# Side-chain swaps in a minibinder against a putative nitroreductase

The target is a putative NAD(P)H nitroreductase from Bacillales: MTLWNRSGRMADLIMERRSIRQFKSDPISQELLMHLLNVAVWAPTHGVREPWRFILYKDEARRELAHAMLKASTPEERGHYTQSKVDYFMNIPFHIVVVQIEDPRQRQWDEDYAAVCCWIQTFQLAAWEEGLGVVWKTNPFIYHPAFREAVNVQGGEKIVGLLHVGYPEKIPAPRPRTDASQFLTIHEE

The starting design is an 86-residue minibinder: SEKFKRKYALANLDAPLLKARGLGKMKALEDVIAATAGKDSKDSKEKRFNSQGDLATTKENYKVLQEKMKAHFPQIAKEEAEDANN

Co-folded model of the target and the binder:
């Protein structure tokens, strides 16, 4: 039996991790990315349902993803921002569309959604340990049928997030947290 | 049997909640589309555009999930009909 880490290293990792919005263009090895994906699938999922699938965009395919997002924008936004949106996606090494396979039963759906969110957080923590930054985006365009069709997401599936992945160019300062006691009610007697 | 009754009751509880969630979300999105109709502000245009897209997706997802639910429960409904005839 392996002893648990008692140095507080996991707590430090969790508290130090930041959502990264400015990335270096340095490539991420396929080996490292596959390692992180294989770690993240250990996220808890009730009944080992594994209600997820992932769509990776890298290299020139990132241009296709940028255009998918633009298809889900107003014509006015498309006209004003096309090149800057394409550049944004092309300057980040990897993007991951994270998909929940939807169950029609509410309990199973809620449990499956929770599992996918756990996968994303587990991925973000594993990435941070390796020096990689992630941001988890839930912009309105991920709900639009034009984007969904362009990334091959079908009815009965939910895009839970779009992840941008790369080495951090800038690590933002932490924002304070409210003390956990303010969210706590204790029943003792 | 008590096991069958409990399974059927749970499935019927889940089915009404799925329907209410789907239909409730559609109504909320339709209200946003109506409230922003004819308005030209950037914010109103974006809200309407995003809500229209989300509504179309919500309708498709509800239809697909409803079909999955019907496929999931036909045996239970058949067994209950047979019990009622005895």
């Amino acid at each position: 039996m392996t002893l648990w880490n008692r140095s507080g290293r996991m707590a430090d990792l969790i508290m130090e991790r930041r959502s990264i919005r400015q990335f270096k263009s340095d490539p991420i090895s396929q080996e490292l990315l596959m390692h992180l994906l294989n770690v993240a699938v250990w996220a808890p999922t009730h009944g080992v349902r594994e209600p997820w699938r992932f769509i990776l965009y890298k290299d020139e395919a990132r241009r296709e993803l940028a255009h998918a997002m633009l298809k889900a924008s107003t014509p006015e936004e498309r006209g004003h921002y096309t090149q800057s949106k394409v550049d944004y996606f092309m300057n980040i090494p990897f993007h991951i569309v994270v998909v929940q396979i939807e169950d029609p039963r509410q309990r199973q759906w809620d449990e499956d959604y929770a599992a996918v969110c756990c996968w994303i957080q587990t991925f973000q923590l594993a990435a941070w340990e390796e020096g990689l930054g992630v941001v988890w985006k839930t912009n309105p365009f991920i709900y639009h049928p034009a984007f969904r069709e362009a990334v091959n997401v079908q009815g009965g599936e939910k895009i839970v997030g779009l992840l941008h992945v790369g080495y951090p160019e800038k690590i933002p300062a932490p924002r304070p947290r409210t003390d956990a006691s303010q969210f706590l009610t204790i029943h003792e007697e | 049997s008590e096991k069958f009754k409990r399974k059927y009751a749970l499935a019927n509880l889940d089915a009404p909640l799925l329907k209410a969630r789907g239909l409730g979300k559609m109504k909320a999105l339709e209200d946003v589309i109506a409230a922003t109709a004819g308005k030209d502000s950037k914010d109103s245009k974006e809200k309407r555009f995003n809500s229209q897209g989300d509504l179309a997706t919500t309708k498709e997802n509800y239809k697909v999930l409803q079909e999955k639910m019907k496929a999931h429960f036909p045996q239970i409904a058949k067994e209950e009909a047979e019990d009622a005839n005895n």

The binder's second helix supplies most of the interface. It runs from target residues A72 to E77, past P140 and Y143 to R148, and on to the loops carrying G155, G156 and E102 to R105. The first helix adds contacts around target P104 to D110. All structures and effects on binding here are computed, and none has been tested at the bench.

Each mutant is compared with the baseline, meaning the best design so far. Swapped positions always belong to the binder.

## E46K, V64L and K68N

For E to K at position 46, V to L at 64 and K to N at 68, the predicted binding outlook is negative. The mutant cannot be placed reliably, so we have only the old contacts to go on. Binder E46 sits near target E77, where removing a like charge ought to help. However, V64 lies against target G155 and G156, and K68 hydrogen-bonds to the backbone of target E102. Leucine may crowd the glycines, or asparagine may fall short of that backbone.

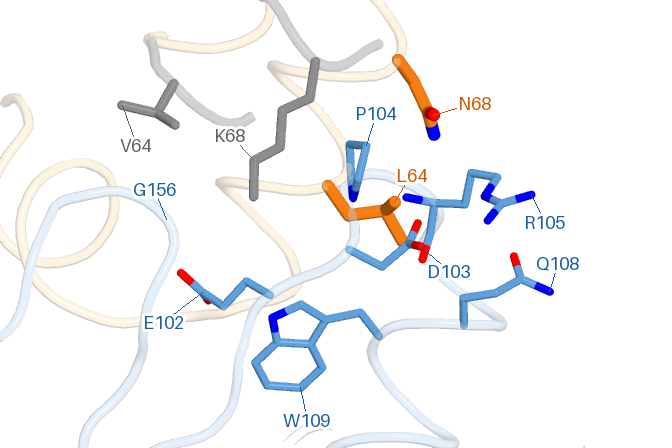
K68N and V64L on the baseline's pose near target E102, P104 and G156, with old side chains gray, new ones orange and target residues blue. Each close-up shows one of several predicted models, with close polar atoms joined by dashes; a bond that most other predictions lack is treated as absent in the text.

## R21Y and N61I

Grafting R to Y at position 21 and N to I at 61 onto the baseline is predicted to loosen its grip. No dependable pose emerges. Binder R21 forms a salt bridge with target D110, while N61 hydrogen-bonds to target E102, R148 and the G156 backbone. Tyrosine lacks the charge and isoleucine the polar groups, so either could be responsible.

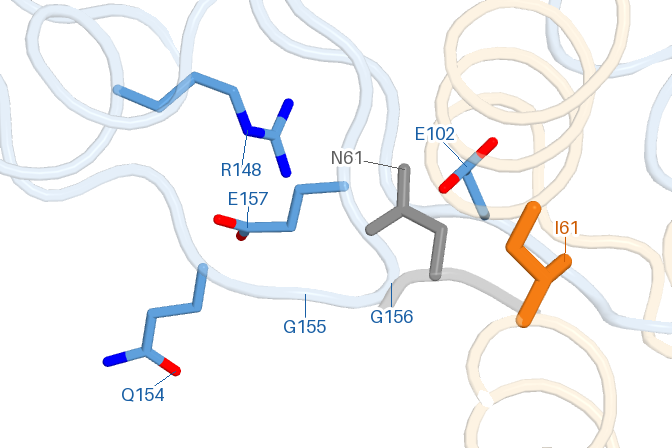
N61I on the baseline's pose, among target E102, R148 and G156.

## F49Q, E60K and L65I

Swapping F to Q at position 49, E to K at 60 and L to I at 65 lowers the expected affinity, and the binding mode becomes uncertain. The ring of binder F49 covers target A72, S73, T74 and H144, a surface that flexible, polar glutamine probably fills poorly. Binder L65 rests against target E102 and P104, where isoleucine would offer a different shape. Binder E60 only grazes target G155.

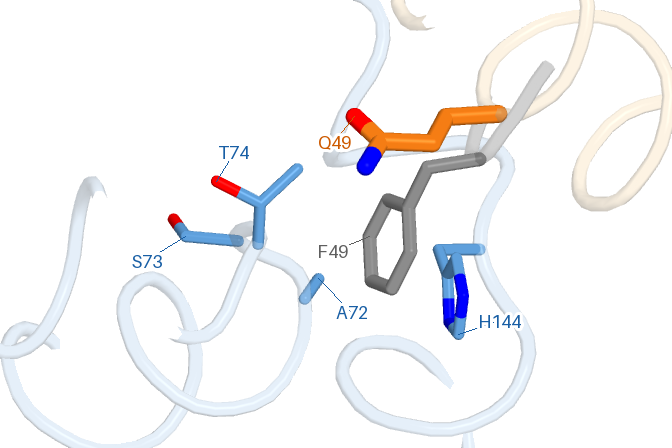
F49Q on the baseline's pose, beside target A72, S73, T74 and H144.

## K45I and T57I

With K to I at position 45 and T to I at 57, the modelled outlook is unfavorable, with no trustworthy placement. Binder K45 merely brushes target T74 and E76, but T57 hydrogen-bonds to the backbone of target Y143 and leans on R148. Isoleucine keeps threonine's branching and loses its hydroxyl, which makes position 57 the likelier culprit.

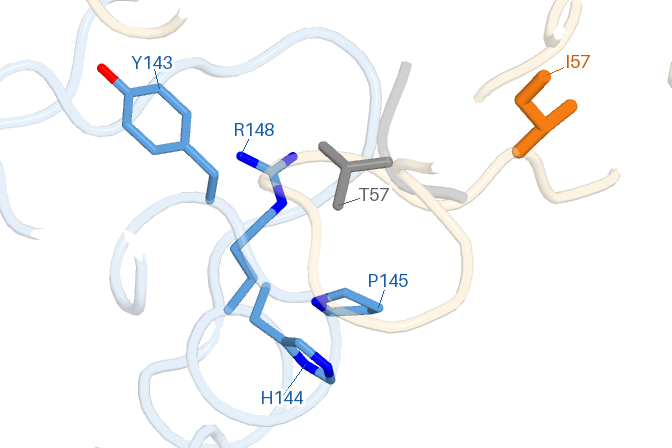
T57I on the baseline's pose, near target Y143 and R148.

## L17I and T57D

Adding L to I at position 17 and T to D at 57 weakens the predicted hold, and the pose is unresolved. Aspartate might seem suited to target R148, but it cannot donate a hydrogen bond as threonine can. Binder L17 touches target Q106, and moving its branch point closer to the backbone could also cost something.

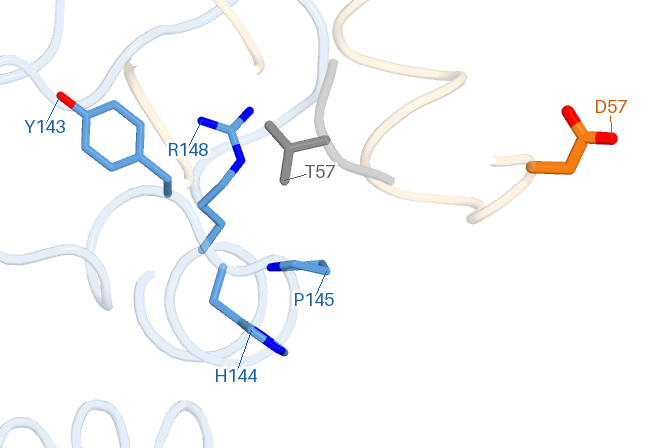
T57D on the baseline's pose, with target Y143, H144 and R148.

## L18I and D54E

Here is what L to I at position 18 and D to E at 54 do: they lower the computed affinity. Binder L18 lies against target P104, and D54 against target Y143. Both swaps conserve the chemistry and alter only shape or reach. With no credible pose for the mutant, the contacts do not explain the loss.

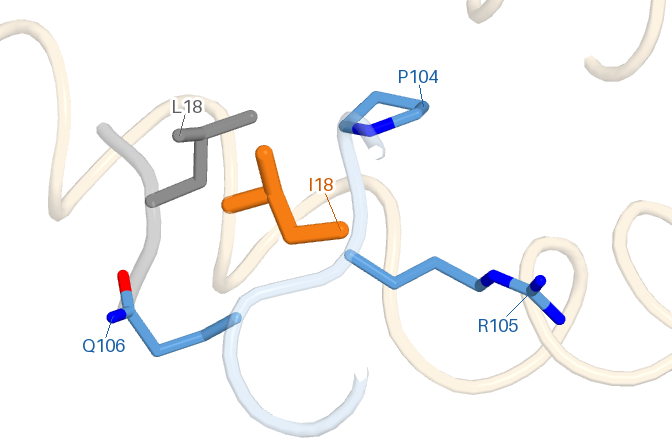
L18I beside target P104, R105 and Q106.

## K45L, N50Y and T57S

For K to L at position 45, N to Y at 50 and T to S at 57, the binding forecast is negative, and the complex is poorly defined. Binder N50 meets target P140, where a tyrosine ring may be too bulky. Serine keeps the hydroxyl at 57 but drops the methyl that may help seat it by target Y143 and R148. Position 45 has little contact to lose.

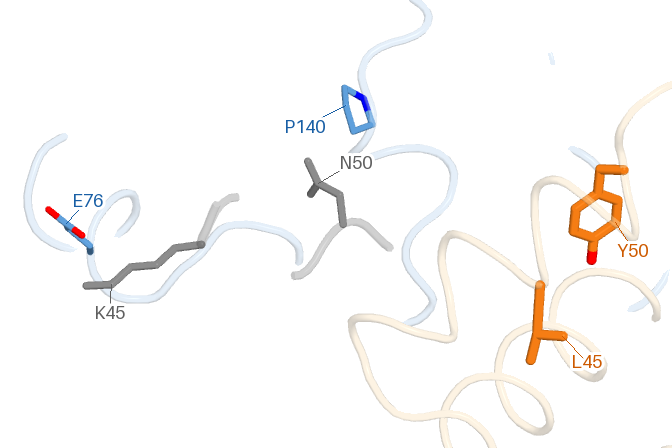
N50Y and K45L on the baseline's pose, near target P140 and E76.

## N50D and E60V

Putting N to D at position 50 and E to V at 60 into the baseline is expected to slacken its grip. Again there is no reliable pose. Aspartate brings a charge up to nonpolar target P140. Valine replaces a residue that hardly reaches target G155, but it is also less suited to a helix. Either could matter.

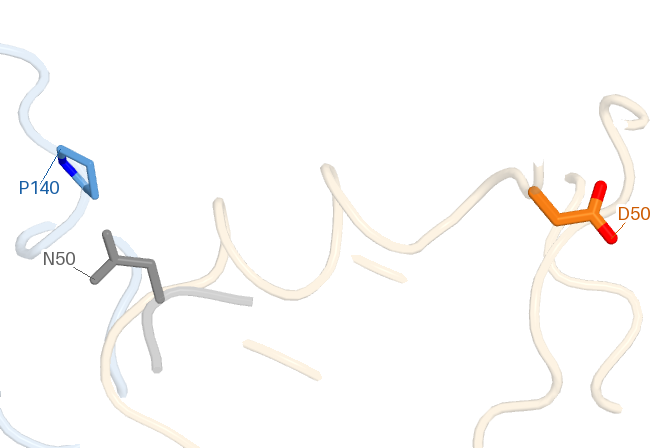
N50D on the baseline's pose, next to target P140.

## E46R and D54E

Swapping E to R at position 46 and D to E at 54 raises the predicted affinity by a large margin. Binder R46 forms a salt bridge with target E77, turning a repulsion into an attraction. Binder E54 rests on target Y143 as the aspartate did, and binder H72 gains a hydrogen bond to target R105.

The charge reversal is the natural explanation, though neither swap is tested alone. The earlier mutants with K46 or E54 carried other swaps that may have masked a benefit. This mutant becomes the baseline, with R46 and E54 carried forward.

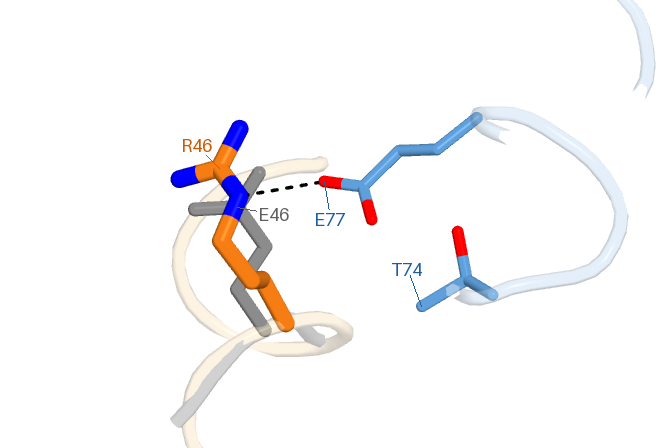
E46R beside target T74 and E77.

## Y8H, P16K and N61T

With Y to H at position 8, P to K at 16 and N to T at 61, the predicted outlook is strongly negative, and no convincing pose is found. Binder Y8 and P16 make no lasting contact with the target, although they could influence the fold. Suspicion falls on position 61, where threonine probably cannot span target E102, R148 and G156 as the asparagine amide does.

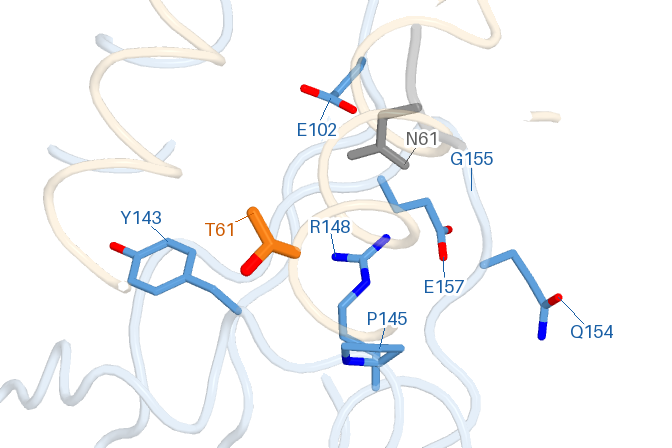
N61T on the baseline's pose, near target E102, R148 and G155.

## D14L, R21Y and L65Y

Grafting on D to L at position 14, R to Y at 21 and L to Y at 65 greatly loosens the modelled grip, leaving the placement uncertain. Binder D14 lies against target R105, so leucine removes an acid from beside a positive charge. In this baseline, binder R21 hydrogen-bonds to target Q106 and touches W109, an arrangement tyrosine may not reproduce. A ring at 65 could also crowd target E102 and P104.

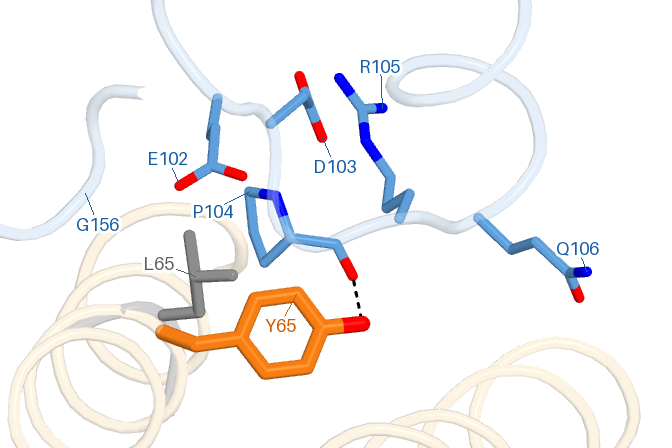
L65Y alongside target E102, P104 and R105.

## N61T and P74K

Together, N to T at position 61 and P to K at 74 cut the expected affinity sharply. The mutant has no well-defined pose. Binder P74 does not consistently touch the target, so the simplest reading is again the loss of N61's hydrogen bonds to target E102, R148 and G156.

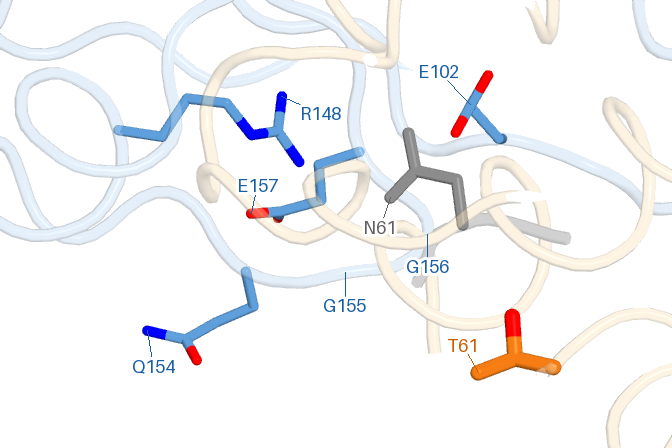
N61T on the baseline's pose, with target E102, R148 and G156.

## L23E, V32E and P74K

For L to E at position 23, V to E at 32 and P to K at 74, the computed outlook is strongly positive. The contacts do not explain why. None of these positions engages the target steadily before or after. Binder L17 even loses its contact with target Q106, and binder H72 its hydrogen bond to target R105.

Replacing greasy side chains with charged ones and removing a helical proline may favor the binder's own fold, but that is conjecture. All three swaps enter the baseline. Since K74 is tolerated here, T61 looks more clearly responsible for the previous result.

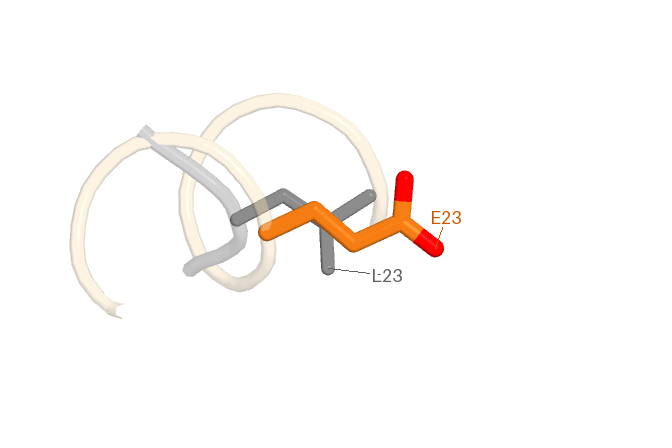
L23E, with no target residue close enough to be drawn.

## G53L and K68R

Introducing G to L at position 53 and K to R at 68 is predicted to weaken the grip substantially. Yet the interface gains contacts. Binder G53 only skims target Y143 to P145, whereas leucine presses against H144 and P145. Binder R68 keeps the lysine's contacts with target E102 and P104 and adds a hydrogen bond to the G156 backbone. Binder N50 also picks up a hydrogen bond to target H144.

The larger side chains may strain the fit, but the contacts themselves do not account for the drop.

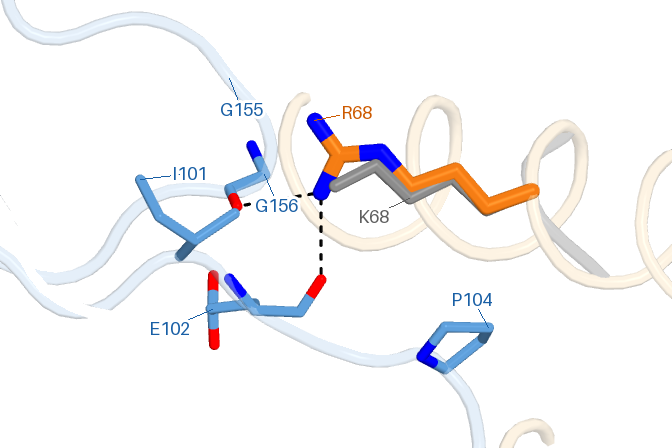
K68R near target E102, P104 and G156.

## F49I and E60R

Here is what F to I at position 49 and E to R at 60 do: they greatly lower the predicted affinity. No secure pose remains. Isoleucine is hydrophobic but lacks the flat face that phenylalanine presents to target A72 through T74 and H144. Position 60 is peripheral, near target G155, though its charge reversal may contribute.

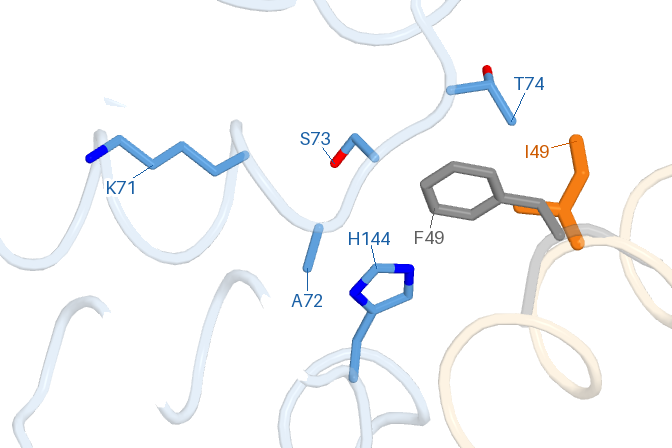
F49I on the baseline's pose, against target A72, S73, T74 and H144.

## F49S, N61Q and K68I

With F to S at position 49, N to Q at 61 and K to I at 68, the binding forecast is strongly negative, and the mutant cannot be positioned with confidence. Serine would leave the patch by target A72 and H144 largely uncovered. Glutamine keeps the amide at 61 but may overshoot target E102, R148 and G156. Isoleucine at 68 has no amino group for the backbone of target E102.

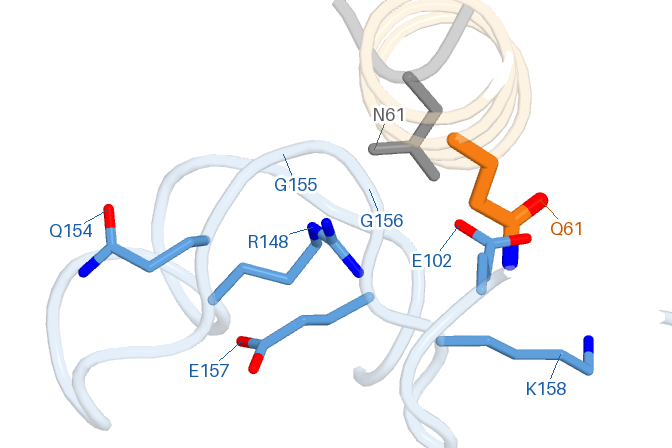
N61Q on the baseline's pose, among target E102, R148 and G156.

## What the target wants

The best design carries E23, E32, R46, E54 and K74. It has a confidently modelled interface and is predicted to bind far better than the start.

Its sequence is: SEKFKRKYALANLDAPLLKARGEGKMKALEDEIAATAGKDSKDSKRKRFNSQGELATTKENYKVLQEKMKAHFKQIAKEEAEDANN

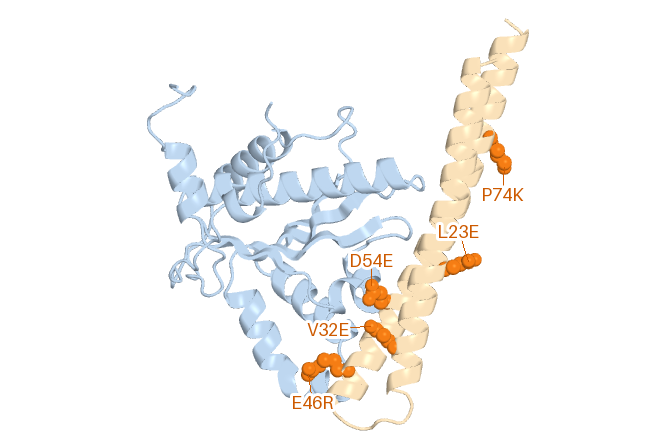
The final complex, with the target pale blue, the binder pale orange and side chains that differ from the start as orange spheres.

The predictions favor an interface carried by the binder's second helix, with arginine at 46 facing target E77 and phenylalanine at 49 covering target A72 to T74 and H144. They favor threonine at 57 for the target's Y143 backbone, asparagine at 61 between target E102, R148 and G156, and lysine at 68 for the E102 backbone. Every mutant altering 49, 57, 61 or 68 fares worse, although always with other swaps present.

Around these, binder N50 and E54 meet target P140 and Y143. Binder V64, L65 and M69 supply aliphatic surface for the target's glycine loop and P104. Binder D14 and H72 flank target R105, and R21 hydrogen-bonds to target Q106. Away from the interface, E23, E32 and K74 are favored as a set.

The models argue against an acid facing target E77, losing the ring at 49, or disturbing the polar side chains at 57 and 61. They also caution against adding bulk at 53 and 68 together, where extra contacts come with weaker predicted binding.